Q: The target is a phage integrase N-terminal SAM-like domain-containing protein from Gammaproteobacteria.

Target sequence: MLQSVHQEMLRRRYAKRTIETYLHWIKRFILFHQKRHPETMGDAEVEAFLDHLVLKREVAAGTQALMLNTLCFLYRDIIGRPLSLNLNFVKSQRPRKLPVDGGNYP

Starting antibody Fv, numbered sequentially along each chain: VH: QVQLVQSGAEVKKPGASVKVSCKASGYNFSSSAIGWFRQAPGQGLEWIGDIWPGYSYTNYNEIFKGKATMTADTSTNTAYMELSSLRSEDTAVYYCSRLDYDFTFAYWGQGTLVTVSS VL: DIQMTQRPDSLSASVGDRVTMSCKSSQSVLTLADDKDYLTWYQQKPGQPPKLLIYWASRRASGVPDRFSGSGSGTDFTFTISSLQPEDIATYYCQNYSIFGATFGQGTKVEIK

Predicted complex (target, then binder):
Amino acid sequence: MLQSVHQEMLRRRYAKRTIETYLHWIKRFILFHQKRHPETMGDAEVEAFLDHLVLKREVAAGTQALMLNTLCFLYRDIIGRPLSLNLNFVKSQRPRKLPVDGGNYP
Amino acid sequence: QVQLVQSGAEVKKPGASVKVSCKASGYNFSSSAIGWFRQAPGQGLEWIGDIWPGYSYTNYNEIFKGKATMTADTSTNTAYMELSSLRSEDTAVYYCSRLDYDFTFAYWGQGTLVTVSS
Amino acid sequence: DIQMTQRPDSLSASVGDRVTMSCKSSQSVLTLADDKDYLTWYQQKPGQPPKLLIYWASRRASGVPDRFSGSGSGTDFTFTISSLQPEDIATYYCQNYSIFGATFGQGTKVEIK
Repeated sequence: MLQSVHQEMLRRRYAKRTIETYLHWIKRFILFHQKRHPETMGDAEVEAFLDHLVLKREVAAGTQALMLNTLCFLYRDIIGRPLSLNLNFVKSQRPRKLPVDGGNYP
Repeated sequence: QVQLVQSGAEVKKPGASVKVSCKASGYNFSSSAIGWFRQAPGQGLEWIGDIWPGYSYTNYNEIFKGKATMTADTSTNTAYMELSSLRSEDTAVYYCSRLDYDFTFAYWGQGTLVTVSS
Repeated sequence: DIQMTQRPDSLSASVGDRVTMSCKSSQSVLTLADDKDYLTWYQQKPGQPPKLLIYWASRRASGVPDRFSGSGSGTDFTFTISSLQPEDIATYYCQNYSIFGATFGQGTKVEIK
């Protein structure tokens, strides 16, 4: 799975920063749940992680959205079982920090 | 309790290989990652790589590619790190550690001394 | 490749002294995925594995005494022991984690006068 994510993003010519961000969040998701495999998880586990990021880690709205986009990619394009369209989770209202070196995410 | 127990000290000749083991307990081995590190006598720490046992996925430090090989056995909850073509500068203590959610290494094995001498 | 440089290489201080050391990275350790500085401080005593003290530049790990603290952002980081204790004799390492690898500083050795 993780190798497939990296290879598929390279095949699609994703920017290095985007690949780093997606691998970052997929690895964080795996380590958060500590379950057998993301293929055995779904909407409930994604909702729990989204809630955790806002309620316990106080992430910015842009950060939460970026993580959600990452997991949507994982389940749609790698696992082949898309997430539900209307996940139920607590949305962040915190502002995004600006990059120190002026980089932009896609 | 999370525990990582490493194999015992090894003495090897130049050109040989060594395989260090790291047996994990107290957590889900297949849903975590193990980092491997080395520390030569009187020197700092070097990251060798990490392995994701349940995903057959490895990241290597470039300087260890072709030198180190990381594997894992999920049936015994044991990670392995093998060094080939040993040289005297490979003499070091080798550590395994679990990569945690916050991308930290809080749980370490006791270390395995590998001595390479002619 | 990111380089981590610690200063000083070693220091001696008396029990009760405030001890400060620095860690400078060749590139920002700020991760744009979650806006965290992935800069970690470890303590290592001879014959022992490293012990996690501080992560994300300034967060104290569970069970770590309040006298240990970290600060900084981007490329410049500081580790402080507010009141040095005899058991704090060790080498202290900063470490950056990125998704493609980890890098340690060379360490700062702390001794008691």

All structures and binding outcomes here are predicted, and none are measured.

Which way does binding move with heavy Ser31→Tyr, Ala33→Glu and Tyr55→Phe?

A: Upward, by prediction. In CDR-H1, Tyr31 spreads across the target's Gln34–His37 loop, and Glu33 forms a salt bridge with target Lys27, beyond alanine's reach. In CDR-H2, Phe55 keeps tyrosine's packing around target Leu2, Ile30 and Pro38. Credit cannot be divided, but all three mutations enter the template.

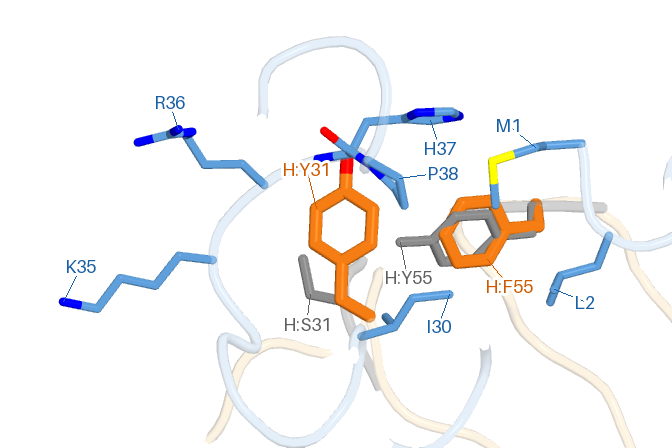
Heavy Tyr55→Phe and Ser31→Tyr by target Leu2, Ile30 and His37, with old side chains gray, new ones orange and target residues blue. Each close-up shows one of several predicted models, with close polar atoms joined by dashes; the text goes by what most predictions agree on, which may be fewer bonds.

Q: Do heavy Tyr31→Gly, Glu33→Ile and Trp52→Phe with light Thr31→Ser make a better binder?

A: No, a far poorer one in prediction, with no reliable pose. Removing the Tyr31 ring and Glu33 charge while shrinking Trp52, which covers target Leu2, Lys27, Ile30 and Leu31, probably costs too much support.

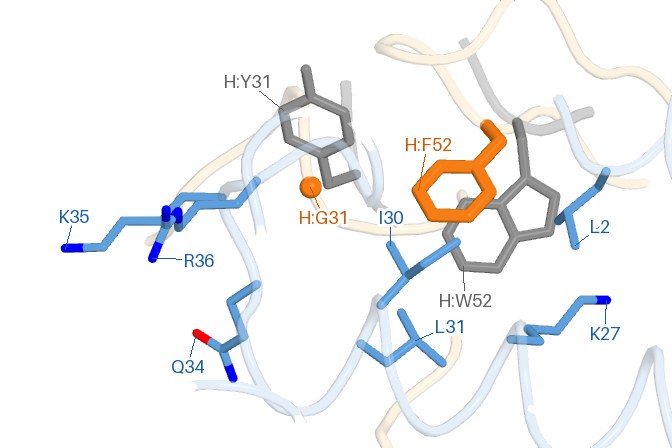
Heavy Tyr31→Gly and Trp52→Phe near target Lys27, Leu31 and Gln34.

Q: Is binding lost with heavy Asn28→Thr and light Leu32→Pro, Lys36→Arg and Ile99→Val?

A: No, a gain is predicted. Light Arg36, in CDR-L1, hydrogen-bonds to the backbone of target Arg57, where lysine had no steady contact. That may outweigh heavy Thr28 losing a hydrogen bond to target Gln34. Light Pro32 and Val99 preserve their predecessors' packing. All four join the template.

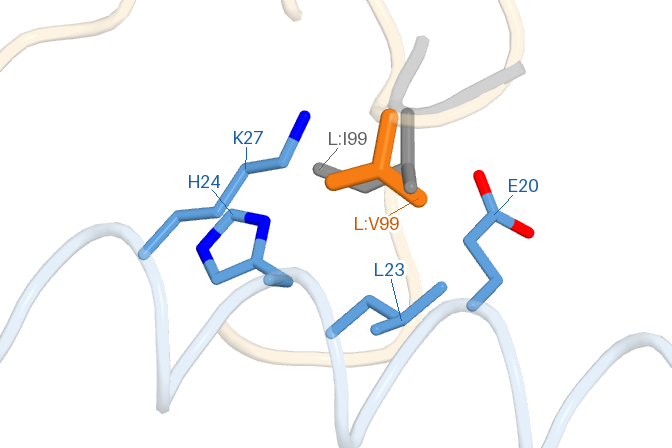
Light Ile99→Val beside target Glu20, Leu23, His24 and Lys27.

Q: How do heavy Tyr27→Asp, Tyr101→Glu and Phe103→Leu compare with the template?

A: They outperform it in predicted affinity. In CDR-H3, Glu101 trades some ring packing for a salt bridge with target Arg57 and still hydrogen-bonds to target His52. Acid plausibly suits this arginine-rich patch. Heavy Leu103 touches less than phenylalanine did, and Asp27 has no steady contact. All three are carried forward.

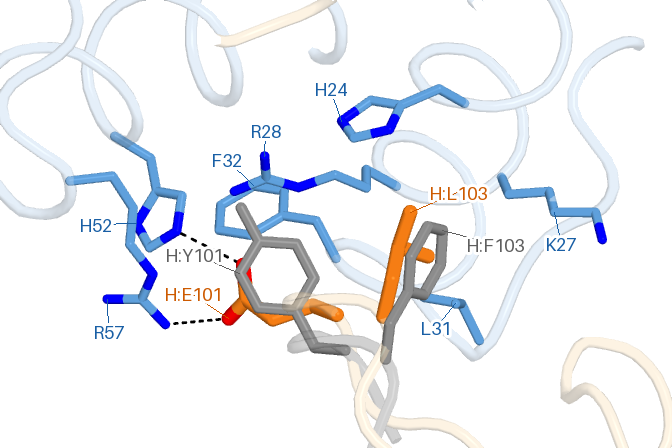
Heavy Tyr101→Glu and Phe103→Leu near target Arg28, His52 and Arg57.

Q: What happens to complex formation with heavy Tyr57→Lys and Asp102→Phe plus light Asp35→Arg and Val99→Ile?

A: It is predicted to be strongly disfavored. Heavy Phe102 forfeits salt bridges to target Arg28 and Arg57, and light Arg35 forfeits one to target Arg96. Heavy Lys57 also loses the hydrogen bond to target His6.

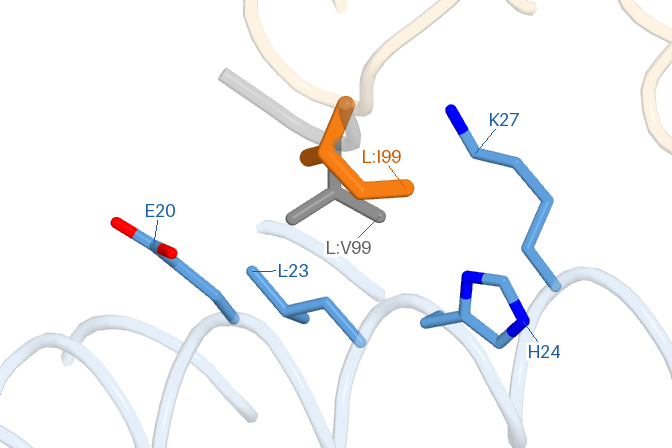
Light Val99→Ile beside target Leu23, His24 and Lys27.

Q: What's the verdict on heavy Leu103→Phe with light Thr31→Ser, Asp35→Gly and Arg36→Lys?

A: Unfavorable, with weaker predicted binding. Heavy Phe103 regains contact with target Lys27 and Leu31, but the light chain loses its salt bridge to target Arg96 and its hydrogen bond to target Arg57. Extra packing apparently does not compensate.

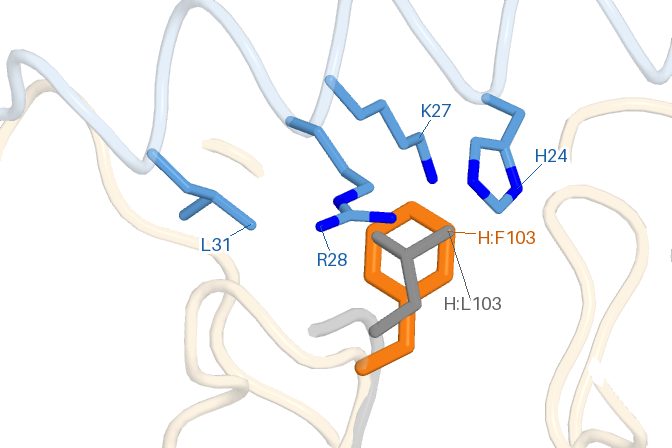
Heavy Leu103→Phe beside target His24, Lys27, Arg28 and Leu31.

Q: Where does binding go with heavy Tyr31→Trp and light Pro32→Lys and Val99→Glu?

A: Sharply downward, by prediction. Heavy Trp31 covers the same loop as tyrosine. Light Lys32, however, puts positive charge near target Arg17, and light Glu99 puts negative charge against target Glu20 and Leu23. Both may be poor matches.

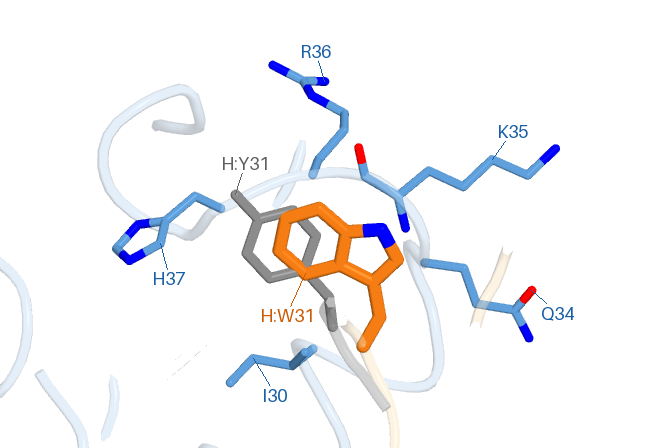
Heavy Tyr31→Trp along target Gln34, Lys35, Arg36 and His37.

Q: Is the variant with heavy Asp102→Asn and light Asp35→Glu, Tyr38→Phe and Ser98→Arg a better binder?

A: No, it is predicted to be much poorer. Neutral heavy Asn102 loses both salt bridges, and light Phe38 lacks the hydroxyl that bonded to target Arg28. Light Glu35 leaves target Arg96 for Thr63. A new bridge from light Arg98 to target Glu20 does not rescue the combination.

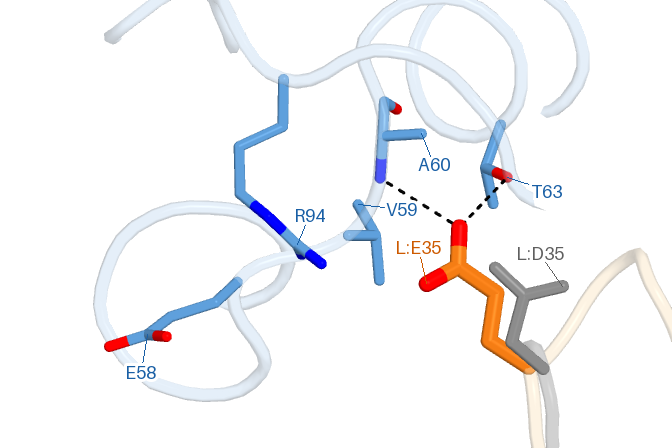
Light Asp35→Glu near target Glu58 and Thr63, with the old binder laid onto the new pose.

Q: Does binding decline with heavy Ser32→Thr and Asp102→Asn plus light Asp34→Gln and Arg36→Tyr?

A: Yes, steeply in prediction, and the pose shifts. Both replaced aspartates had paired with target Arg28, and neither amide does. Light Asp35 picks up that arginine and light Tyr36 bonds to target Arg57, apparently to little avail.

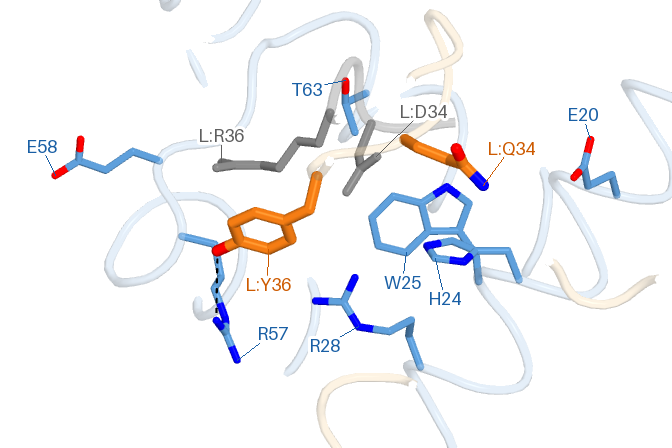
Light Asp34→Gln and Arg36→Tyr near target Trp25, Arg28 and Arg57.

Q: How does affinity compare with heavy Phe55→Gln and Glu101→Trp plus light Ala33→Ser?

A: Predicted affinity falls far short of the template's. Polar heavy Gln55 only grazes the patch that phenylalanine covered. Heavy Trp101 packs against target Arg57 but loses the salt bridge and the hydrogen bond to target His52. Light Ser33 keeps most of alanine's contacts.

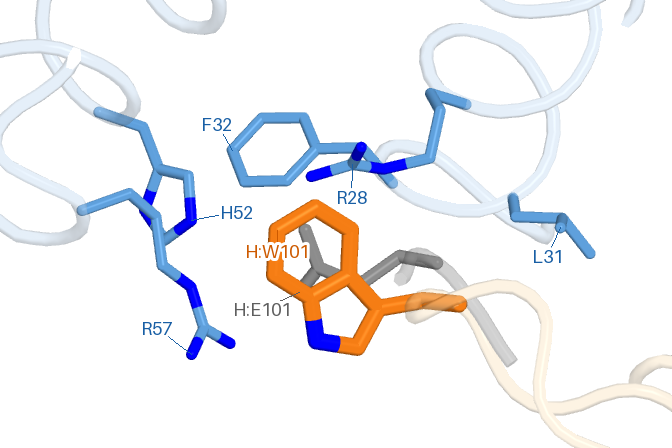
Heavy Glu101→Trp among target Arg28, Leu31, His52 and Arg57.

Q: What do heavy Ser32→Tyr, Trp52→Arg and Ser56→Gly do to complex formation?

A: They are predicted to disfavor it strongly. Heavy Arg52 retains only target Ile30 from tryptophan's footprint, suggesting that this largely hydrophobic surface suits a broad ring. Heavy positions 32 and 56 make little or no contact either way.

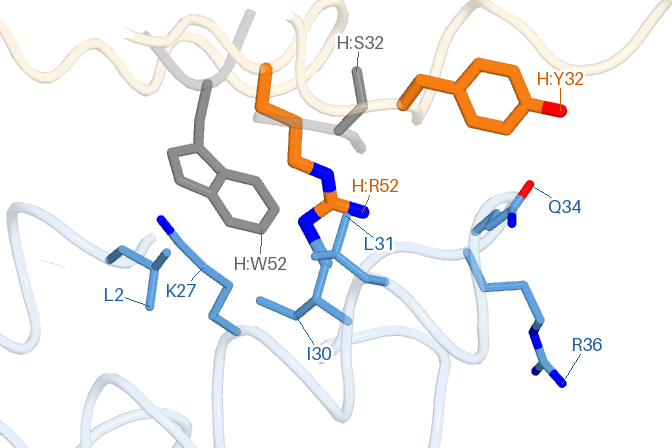
Heavy Trp52→Arg and Ser32→Tyr near target Ile30, Leu31 and Gln34.

Q: And the verdict on heavy Trp52→Tyr and Glu101→Asp with light Asp34→Asn and Tyr38→Trp?

A: Very unfavorable in prediction, with no dependable pose. Heavy Trp52 shrinks, and the other three mutations alter partners of target Arg28. No single cause can be isolated.

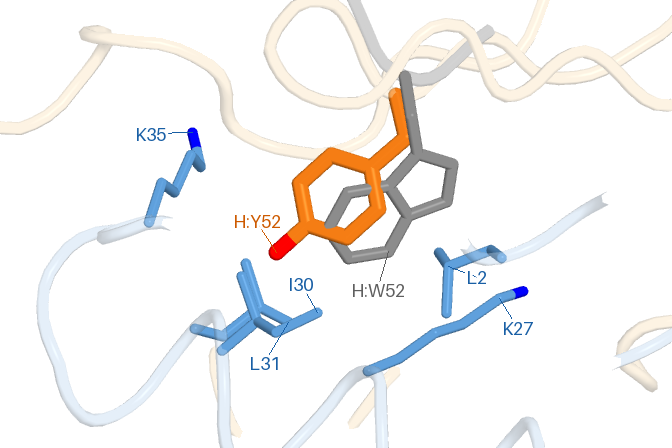
Heavy Trp52→Tyr near target Leu2, Lys27, Ile30 and Leu31.

Q: Which direction does binding take with heavy Ser32→Val and Asp102→Ser plus light Arg36→Lys and Val99→Leu?

A: Far downward, as modelled. Heavy Ser102 cannot form aspartate's salt bridges, though heavy Glu101 picks up target Arg28. Light Lys36 loses the bond to target Arg57, and light Leu99 loses packing against target Leu23 and His24.

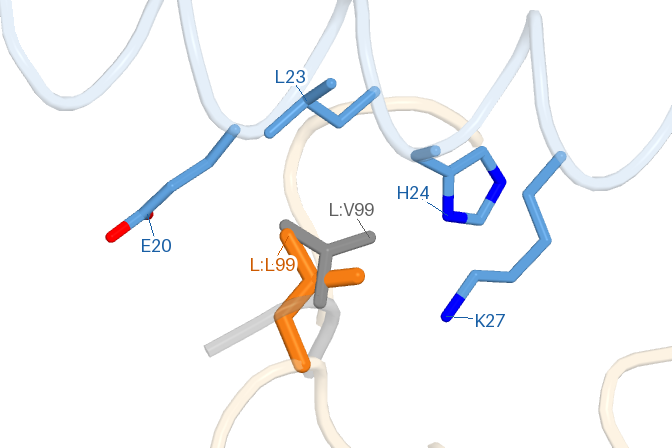
Light Val99→Leu beside target Glu20, Leu23, His24 and Lys27.

Q: Do heavy Asp100→Glu and Asp102→Pro with light Arg59→Lys improve the binder?

A: No, it is predicted to be far poorer. Heavy Glu100 gains a salt bridge to target Lys35, but Pro102 merely rests against target Arg28 and may distort CDR-H3. In CDR-L2, light Lys59 loses arginine's bridge to target Glu58.

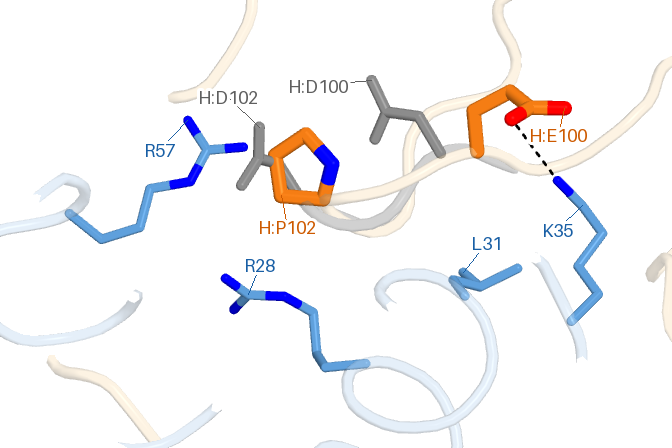
Heavy Asp102→Pro and Asp100→Glu near target Arg28, Lys35 and Arg57.

Q: Is binding lost with heavy Glu101→Ile and light Tyr38→Val and Phe100→Leu?

A: Yes, predicted binding drops sharply. Heavy Ile101 keeps the packing on target Leu31 and Phe32 but cannot bond to His52 or Arg57. Light Val38 no longer reaches target His24 or Arg28, and light Leu100 loses target Ile19.

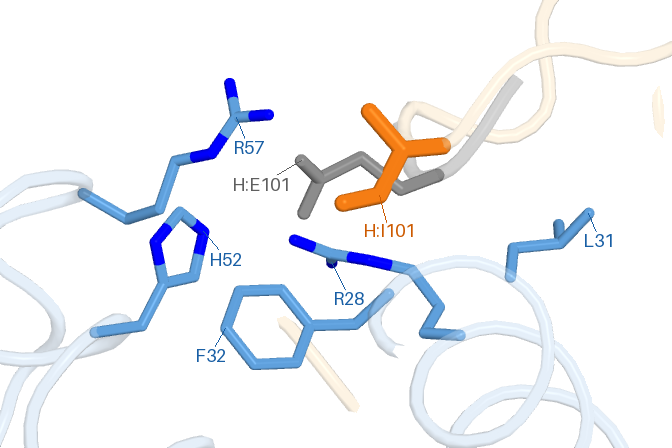
Heavy Glu101→Ile among target Leu31, Phe32, His52 and Arg57.

Q: How do heavy Phe55→Tyr and Leu103→Phe with light Arg36→Trp measure up?

A: They fall far below the template in predicted affinity. Both heavy rings pack as in the starting design, while light Trp36 loses the backbone bond to target Arg57, and light Tyr97 loses its bond to target Lys27. These contacts hardly explain so large a drop.

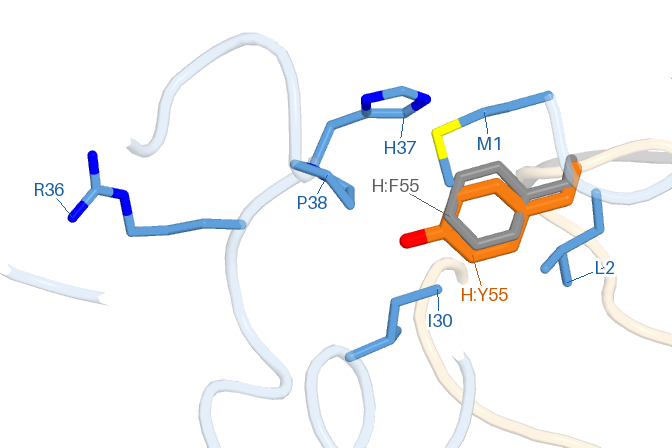
Heavy Phe55→Tyr beside target Met1, Leu2, Ile30 and Pro38.

Q: How does the complex fare with heavy Thr28→His, Phe55→Leu and Leu103→Lys?

A: It is predicted to be strongly disfavored, and its pose is uncertain. Heavy Lys103 would bring positive charge toward target Arg28, and Leu55 removes a well-packed ring, but both explanations are tentative.

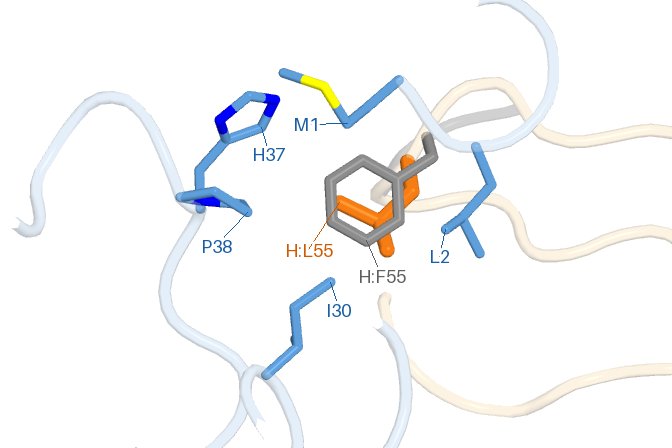
Heavy Phe55→Leu near target Leu2, Ile30, His37 and Pro38.

Q: What's the verdict on heavy Asp27→Gln, Trp52→Asp and Leu103→Gly with light Arg36→Tyr?

A: Much weaker predicted binding, with no trustworthy pose. Replacing heavy Trp52 with a small acid and removing the Leu103 side chain probably strips packing from the target helix carrying His24 and Leu31.

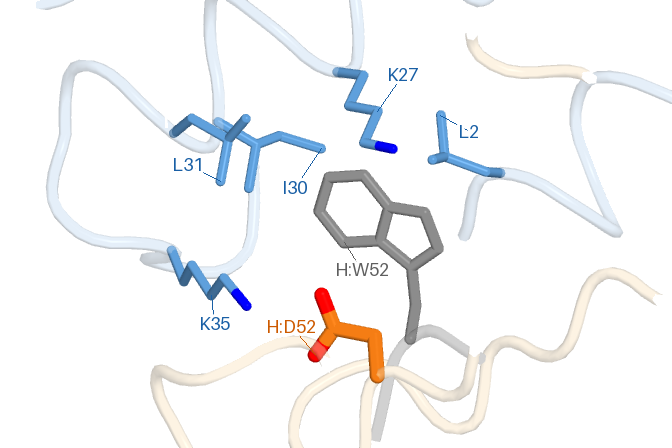
Heavy Trp52→Asp near target Leu2, Lys27, Ile30 and Leu31.

Q: Which design is best overall?

A: The template from the fourth trial, which also carries the first and third trials' mutations. It is predicted to bind far better than the start, with a confidently modelled interface.

Final sequence: VH: QVQLVQSGAEVKKPGASVKVSCKASGDTFSYSEIGWFRQAPGQGLEWIGDIWPGFSYTNYNEIFKGKATMTADTSTNTAYMELSSLRSEDTAVYYCSRLDEDLTFAYWGQGTLVTVSS VL: DIQMTQRPDSLSASVGDRVTMSCKSSQSVLTPADDRDYLTWYQQKPGQPPKLLIYWASRRASGVPDRFSGSGSGTDFTFTISSLQPEDIATYYCQNYSVFGATFGQGTKVEIK

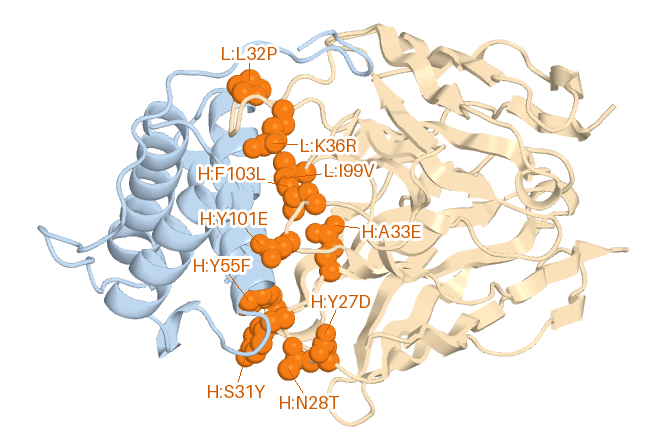
The whole final complex, with the target pale blue, the binder pale orange and side chains that differ from the start as orange spheres.

Q: What does this target want from a binder?

A: The predictions favor acids facing its basic residues: heavy Glu101 and Asp102 and light Asp34 around target Arg28 and Arg57, heavy Glu33 at target Lys27, and light Asp35 at target Arg96. Light Tyr38 and Arg36 add hydrogen bonds.

They also favor aromatic packing from heavy Tyr31, Trp52, Phe55 and Tyr57 and light Phe100, with compact nonpolar residues at heavy 103 and light 32 and 99.

Avoid replacing heavy Trp52, heavy Asp102 or light Tyr38, since every such variant fares far worse in prediction, and avoid positive charge near target Arg17 or Arg28. Mutations always come in groups here, so each preference remains an inference.